# Mutating a minibinder against the bacterial ribonuclease P protein

The target is the protein component of bacterial ribonuclease P.

Target sequence: MEEKNSRSFPREQRMCTANDFSRMRKSRAKVHGQTLTYVRCPNQIQQTRLGIIVTRKTGNAVIRNRWKRVLRDFFRCHKDLFTTDMDHLWIVKPSHKGEPPLKTRNEMQLLLQKIQ

Starting binder sequence: EEEEERLEFLAELLLEMLQDGDEVTFTMYMPINGDGDENGALVEMEMTLPPKEPPTYQQVMKALKNFMEALEKAAKKAKKKKKQ

In silico complex, binder last:
């Protein structure tokens, strides 16, 4: 293998069969909503964790904390909707500026249904 | 390792968001007592990845590994306190 590309090529070299792709996709899933992207990944610690990703494009610290509060409160109140032993990652789309819309919980519920 | 593949996916995701020169904040919550308690205590860990110089993939991977270890350590410490 070429020396200049050695570190970037292992992933490309691992993409060899359709079965390998199918196993990778079954281990994690990603769905897009209007203001949120939801990603679900297995973890090795057998715990159900919530992850939240925001950027400064979303808003100031108050706005970002409102997003965290809405997502965290939904997670606490609706744990039966979250598949156990996985990381549940929620990305506030950088294209959405401002506080969470009133329909944020409906979007979360829809995305949780869709990823199933 | 399966953990390496999971962190690899997350690192690529964070790196894509950082390439716009934007500051990215990653927050994780983990239940102290497991999944059955709606009002159960959560451990929170947060990291912020800076926009000024885009981090390399290796830097993001190192930050993620340290972050996940710190989260797990904090959860174990919180469990120990609660039992006392």
């Amino acid at each position: 293998m070429e020396e200049k590309n050695s570190r970037s090529f292992p992933r490309e070299q691992r993409m060899c069969t359709a079965n390998d792709f199918s196993r990778m996709r079954k281990s994690r899933a990603k769905v897009h909503g209007q203001t949120l992207t939801y990603v679900r990944c297995p973890n090795q610690i057998q715990q159900t964790r919530l992850g939240i990703i925001v950027t400064r494009k979303t808003g100031n610290a108050v706005i970002r904390n409102r997003w965290k509060r809405v997502l965290r409160d939904f997670f606490r109140c609706h744990k039966d909707l979250f598949t156990t032993d996985m990381d549940h990652l929620w990305i506030v789309k950088p294209s959405h500026k401002g506080e969470p819309p009133l329909k944020t919980r409906n979007e979360m519920q829809l995305l949780l249904q869709k990823i199933q | 390792e399966e953990e390496e593949e999971r962190l690899e996916f997350l690192a690529e995701l964070l790196l894509e968001m950082l390439q716009d020169g934007d500051e990215v904040t990653f927050t994780m919550y983990m239940p102290i007592n497991g999944d059955g308690d709606e009002n159960g205590a959560l451990v929170e860990m947060e990291m912020t990845l800076p926009p000024k110089e885009p981090p390399t993939y290796q830097q993001v991977m190192k930050a993620l590994k340290n972050f996940m270890e710190a989260l797990e350590k904090a959860a174990k410490k919180a469990k120990k306190k609660k039992k006392q």

All structures and outcomes here are computed predictions, with no experimental test behind them.

## R6→S, L13→I and F26→L

In the binder's first helix, R6 forms a salt bridge with the target's D87 and touches N43, but sits near the like-charged R49. Further along, L13 rests on the target's I91, while F26, in the first strand, covers the target's I53 and L89.

This design is predicted to bind more tightly and becomes the running best. I13 shifts to the target's V39, L26 keeps I53, and S6 only grazes P42 and N43. The target's R49 now pairs with the binder's E72. Removing a positive charge near R49 may help, but the three mutations share the credit.

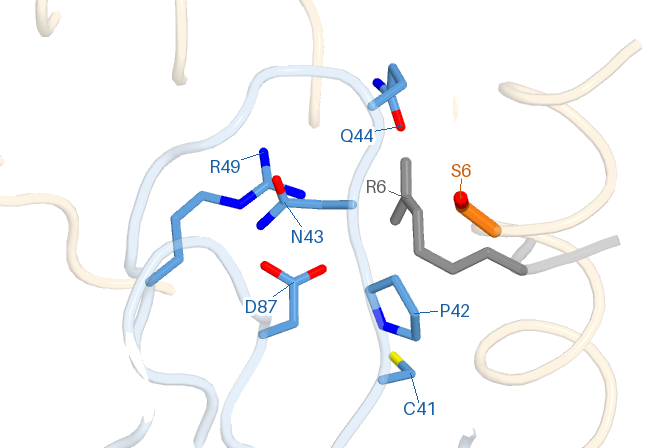
R6→S near the target's N43, R49 and D87, with the old side chain gray, the new one orange and target residues blue. Throughout, dashed lines are the polar contacts of just the one model drawn; the text follows the consensus of the predictions, so the two can differ.

## E72→W

E72, in the binder's second helix, lies against the target's I45 and makes that new salt bridge with R49.

The score hardly moves, and the running best stands. W72 only brushes I45 and cannot form the bridge, which suggests that this charge pair is dispensable.

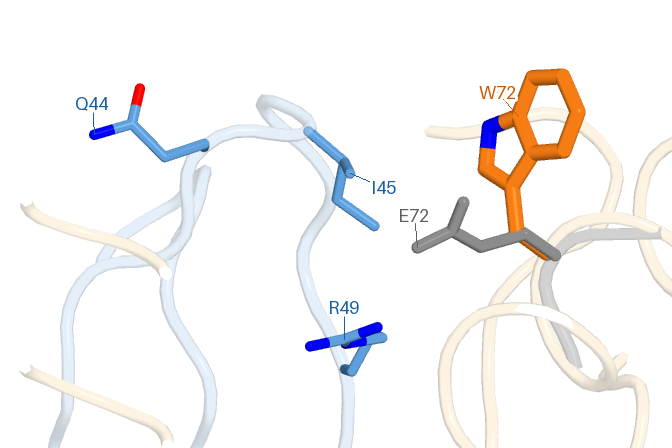
E72→W beside the target's Q44, I45 and R49.

## L14→Y, D22→Q and L26→T

The binder's L14 and L26 both press on the target's I53, from helix and strand respectively. Its loop residue D22 hydrogen-bonds to the target's T55 and touches K57.

The calculation disfavors this set, so it is dropped. Y14 and T26 still reach I53, while Q22 stays against T55 and K57 without the hydrogen bond. Losing that bond could be the cost, as could placing more polar side chains around the greasy I53.

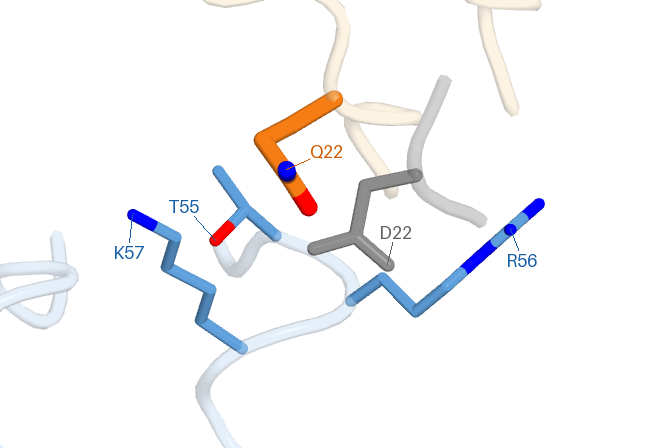
D22→Q alongside the target's T55, R56 and K57.

## E23→D, V24→I and L42→M

The binder's E23 holds the target's R56 through a backbone hydrogen bond and a salt bridge, and its neighbor V24 skims target residues I53 to T55. L42, in the second strand, leans on the target's R72, F75 and R76.

The design scores level with the running best and is not kept. D23 retains the salt bridge but loses the backbone bond, and I24 and M42 touch what their predecessors did. These conservative swaps seem to preserve enough of the fit.

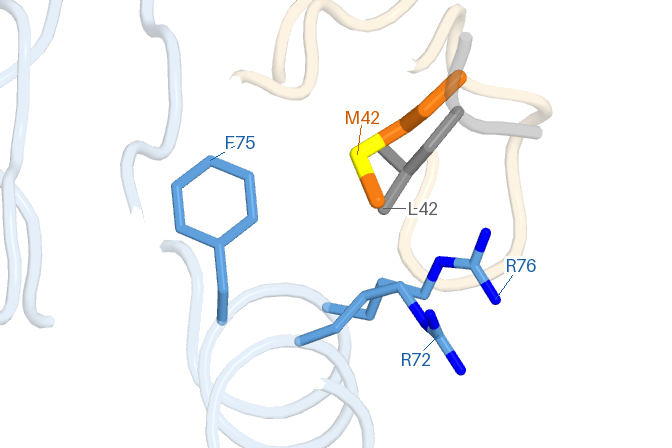
L42→M against the target's R72, F75 and R76.

## E38→W

E38 sits in a binder loop, with no lasting contact to the target.

The calculation has no preference here, so E38 stays. W38 spreads over the target's T48, R49, L50, F75 and K79, but the binder's L42 loses its hold on R72, F75 and R76. One patch of packing appears to be traded for another.

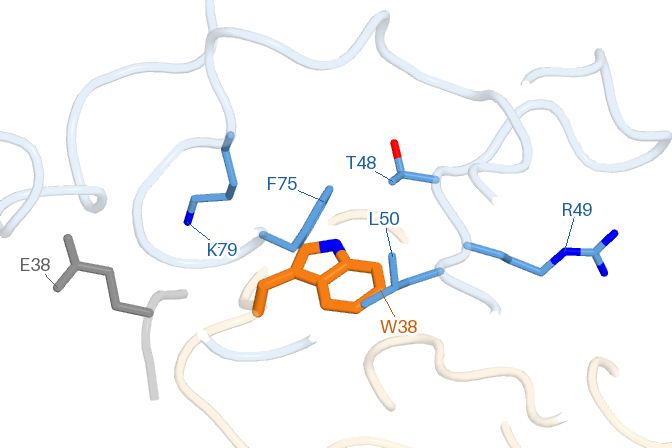
E38→W near the target's T48, L50, F75 and K79, with the old binder laid onto the new pose.

## M17→L, E38→G and E46→P

M17, in the binder's first helix, touches the target's I53 and I91. E38 is free of the target, and E46, in the second strand, forms a salt bridge with the target's K68.

Predicted binding is about the same, and none of the three is adopted. L17 keeps I91 and exchanges I53 for T55 and P94, while G38 and P46 make no stable contact. The bridge from E46 looks optional.

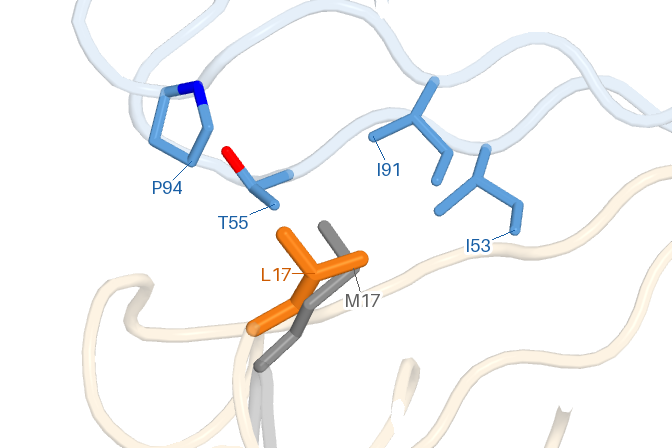
M17→L among the target's I53, T55, I91 and P94.

## T27→V, Y29→F and L71→E

The binder's T27 and Y29 pair through their backbones with the target's I52 and L50. T27 also touches the target's K68, and Y29 packs against L50, I52 and R72, hydrogen-bonding to the last. L71, in the binder's second helix, grazes the target's R49.

This design is predicted to bind more weakly and is discarded. The backbone pairing survives, but F29 lacks the hydroxyl for bonding to R72. E71 takes over the R49 salt bridge from the binder's E72, and L42 slips off the target's F75 and R76. The missing hydroxyl is one plausible cause, and the loss of leucine at 71 is another.

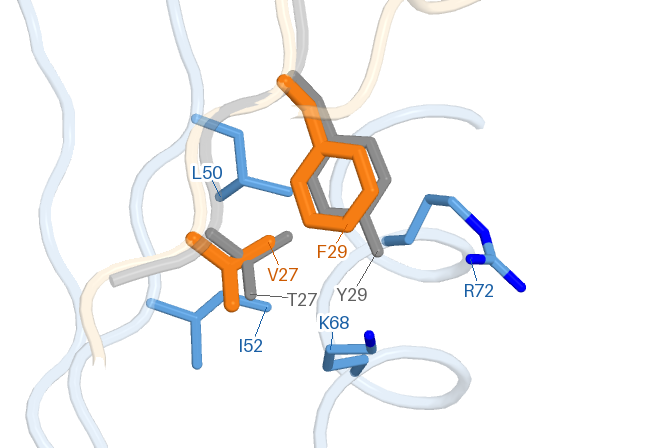
Y29→F and T27→V facing the target's L50, I52, K68 and R72.

## L14→Q, D37→E and L42→I

On the binder, L14 sits against the target's I53, the loop residue D37 has no regular partner, and L42 meets the target's R72, F75 and R76.

The design scores far below the running best and is rejected. The model cannot place it on the target with confidence, so there are no new contacts to interpret. Polar glutamine beside I53 is a suspect, given that tyrosine at 14 also appeared in a disfavored design, but the other two mutations cannot be cleared.

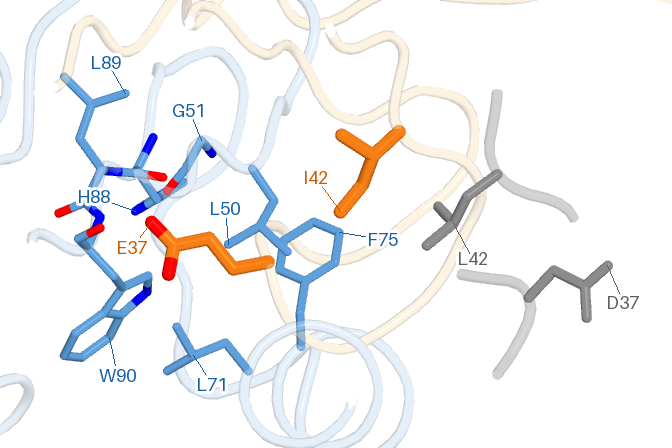
L42→I and D37→E, with the variant laid onto the earlier design's pose near target residues including L50, F75 and W90.

## E23→V, T25→M and D35→H

The binder's E23 pairs with the target's R56, and its strand residue T25 makes a backbone hydrogen bond to the target's V54. D35, in a loop, hydrogen-bonds to the target's T48 and lies near the like-charged D85.

The result is a tie, leaving the running best in place. V23 keeps the backbone bond without the salt bridge, M25 reaches across the target's V54, T55, R56 and R64, and H35 meets T48, F75 and K79. The added contacts may merely offset the lost ones, or neither may matter much.

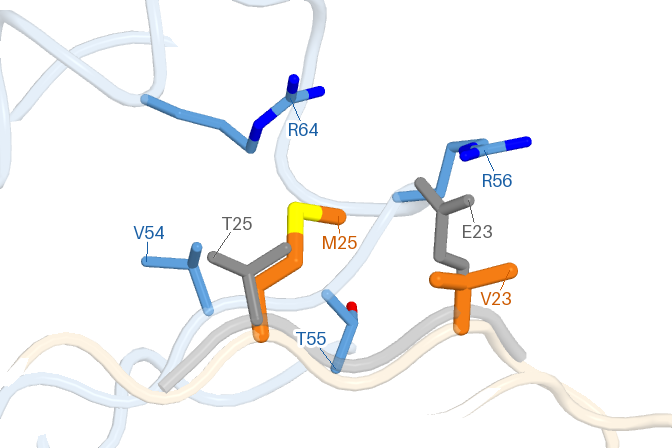
T25→M and E23→V beside the target's V54, T55, R56 and R64.

## D20→E, E23→M and L71→W

D20, at the end of the binder's first helix, has no steady target contact. E23 is bridged to the target's R56, and L71 just reaches the target's R49.

The combination scores below the running best and is set aside. E20 contacts the target's K57 and P94, M23 keeps the backbone bond to R56, and W71 lies on R49. Meanwhile the binder's D22 leaves T55 and K57, and M17 leaves I53. That rearrangement is a likelier cause than the missing salt bridge, which the V23 design did without.

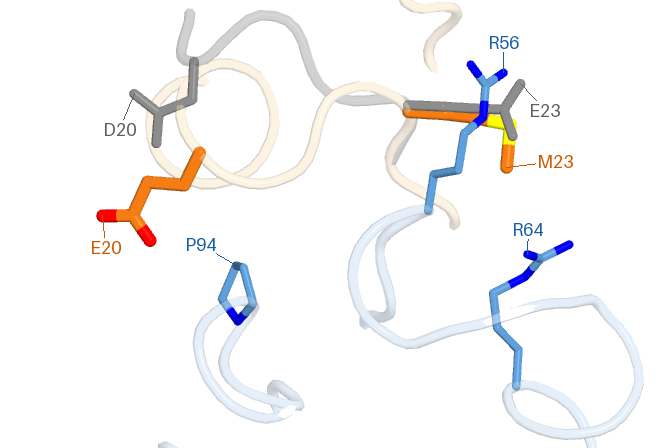
E23→M and D20→E near the target's R56, R64 and P94.

## D20→R

This mutation reverses the charge of the binder's D20, which has no consistent partner on the target.

The prediction is essentially unchanged, and D20 is retained. R20 finds no partner either, so charge here probably matters little.

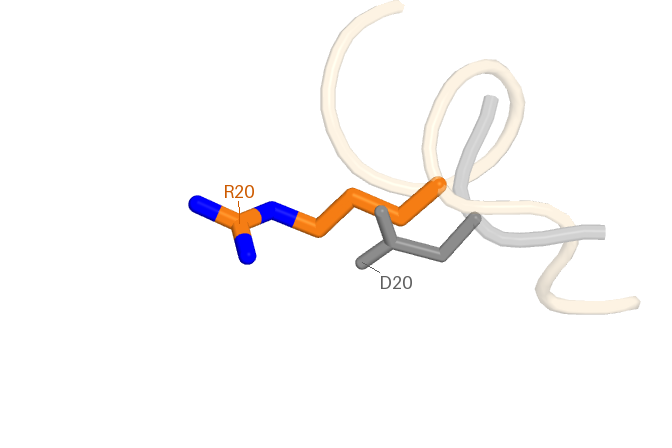
D20→R, with no target residue close enough to be drawn.

## T25→F

The binder's T25 engages the target's V54 through a backbone hydrogen bond.

Phenylalanine is neither favored nor disfavored, and is not carried forward. F25 keeps the bond and covers the target's V54, T55, R56 and R64, as methionine did. Extra bulk on this largely polar surface seems to earn nothing.

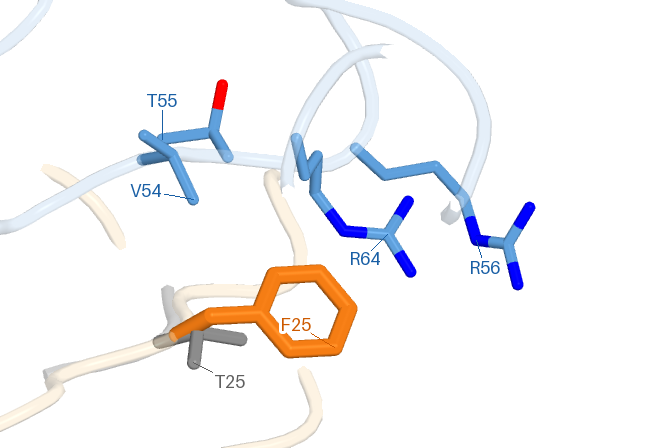
T25→F over the target's V54, T55, R56 and R64.

## I13→L, D20→N and E38→K

The binder's I13, which touches the target's V39, reverts to leucine. D20 and E38 have no firm target contacts.

The design scores on a par with the running best, which stays. L13 returns to the target's I91, while N20 and K38 only brush K57 and R76, respectively. Either hydrophobic residue seems to serve at 13, hinting that the first design's gain came from position 6 or 26.

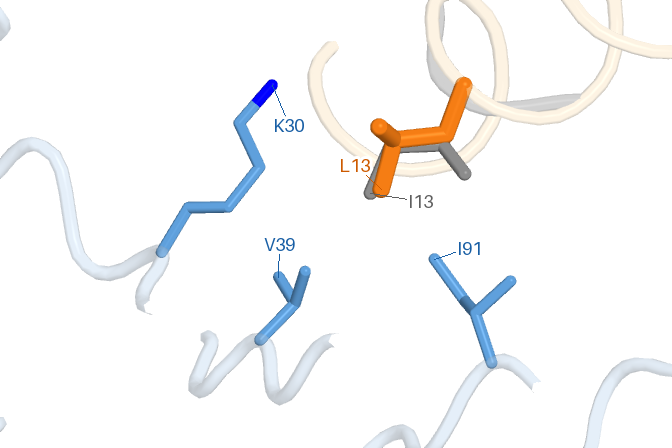
I13→L near the target's K30, V39 and I91, with the old binder laid onto the new pose.

## D20→W, E23→W and E72→Y

Three acidic binder residues become aromatic. D20 is unpaired, E23 bridges to the target's R56, and E72 contacts the target's I45 and R49.

Predicted binding holds steady, and the mutations are left behind. W20 skims the target's K57, W23 lies across T55, R56 and R64 with its backbone bond intact, and Y72 keeps I45. Both salt bridges are gone, again suggesting that neither is essential.

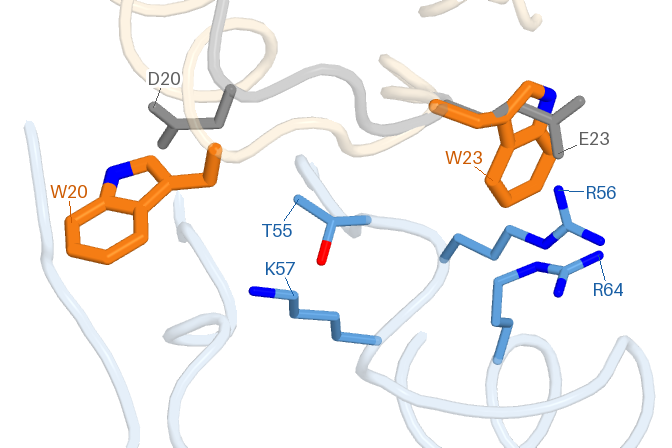
E23→W and D20→W by the target's T55, R56, K57 and R64.

## T25→V, M30→H and E38→R

In the binder's first strand, T25 bonds to the backbone of the target's V54, and M30 nestles against the target's I45, Q47 and R49. The loop residue E38 makes no sustained contact.

The calculation rates this about equal to the running best, so nothing is adopted. V25 preserves the backbone bond, H30 keeps Q47 and R49 but loses I45, and R38 stays unengaged. All three positions appear tolerant.

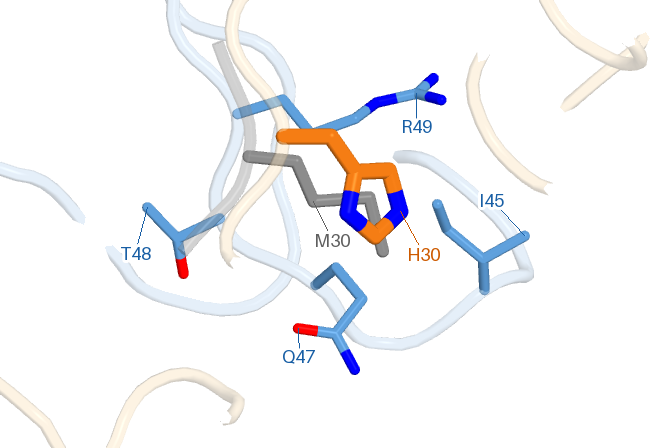
M30→H next to the target's I45, Q47, T48 and R49.

## I13→V, L26→G and D37→Y

The binder's I13 and L26 pack against the target's V39 and I53, respectively, while D37 has no settled partner.

This design is predicted to bind much more weakly and is dropped. V13 hardly reaches the target's I91, G26 only skims I52 and I53, and Y37 touches K79. Stripping away hydrophobic packing is the likely cause, and glycine may also destabilize the strand. However, both designs that replace D37 fare very poorly, so a role for that residue remains possible.

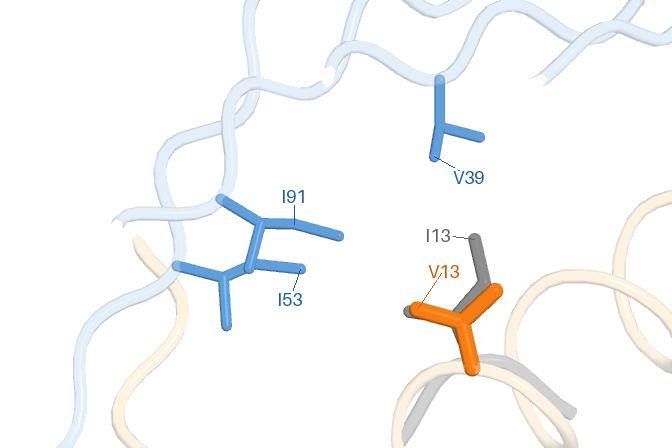
I13→V near the target's V39, I53 and I91.

## E3→D

E3, near the binder's N-terminus, rests against the target's Q44.

The shorter side chain is favored by the calculation, and this design becomes the running best. D3 scarcely touches Q44, but the binder's E2 now packs against the target's I45 and forms a salt bridge with R49, while E72 loses both contacts. The benefit may come from this repositioned terminus, even though E2 also ends up near the target's like-charged D87.

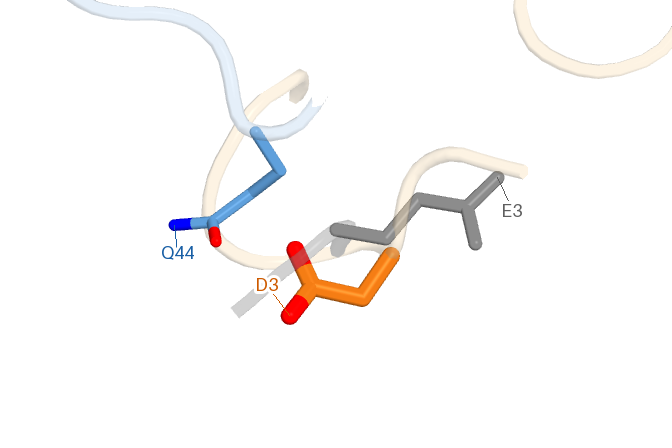
E3→D beside the target's Q44.

## What the predictions favor for this target

The best design overall carries E3→D, R6→S, L13→I and F26→L. It is predicted to bind more tightly than the starting binder, with a confidently modelled interface.

Final sequence: EEDEESLEFLAEILLEMLQDGDEVTLTMYMPINGDGDENGALVEMEMTLPPKEPPTYQQVMKALKNFMEALEKAAKKAKKKKKQ

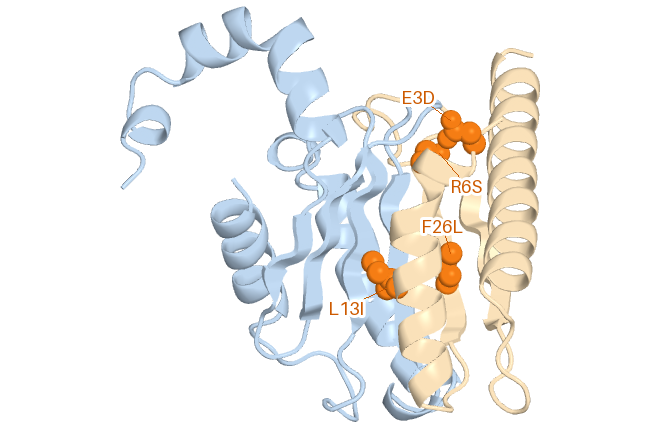
The final complex, with the target pale blue, the binder pale orange and side chains that differ from the start as orange spheres.

The modelled interface rests on backbone pairing between binder positions 23, 25, 27 and 29 and the target's R56, V54, I52 and L50. Beside it, the binder's F9, L10, I13, L14, M17 and L26 cover a hydrophobic patch that includes the target's V39, I53, L89 and I91. The predictions favor substantial hydrophobic side chains here, particularly leucine at 14 and 26. Designs that make those two more polar or much smaller score lower.

Around the target's R49, the favored binder has a small, neutral S6 and an acidic terminus with E2 and D3. It also seems prudent to keep the binder's D22 and Y29, which hydrogen-bond to the target's T55 and R72, along with D37 and L71. Each is replaced only in disfavored designs, though always alongside other mutations.

Binder positions 20, 23, 25, 38 and 72 accept varied side chains, but large aromatics there bring no predicted gain. Above all, avoid giving up packing around the target's I53 in exchange for more contacts at the rim.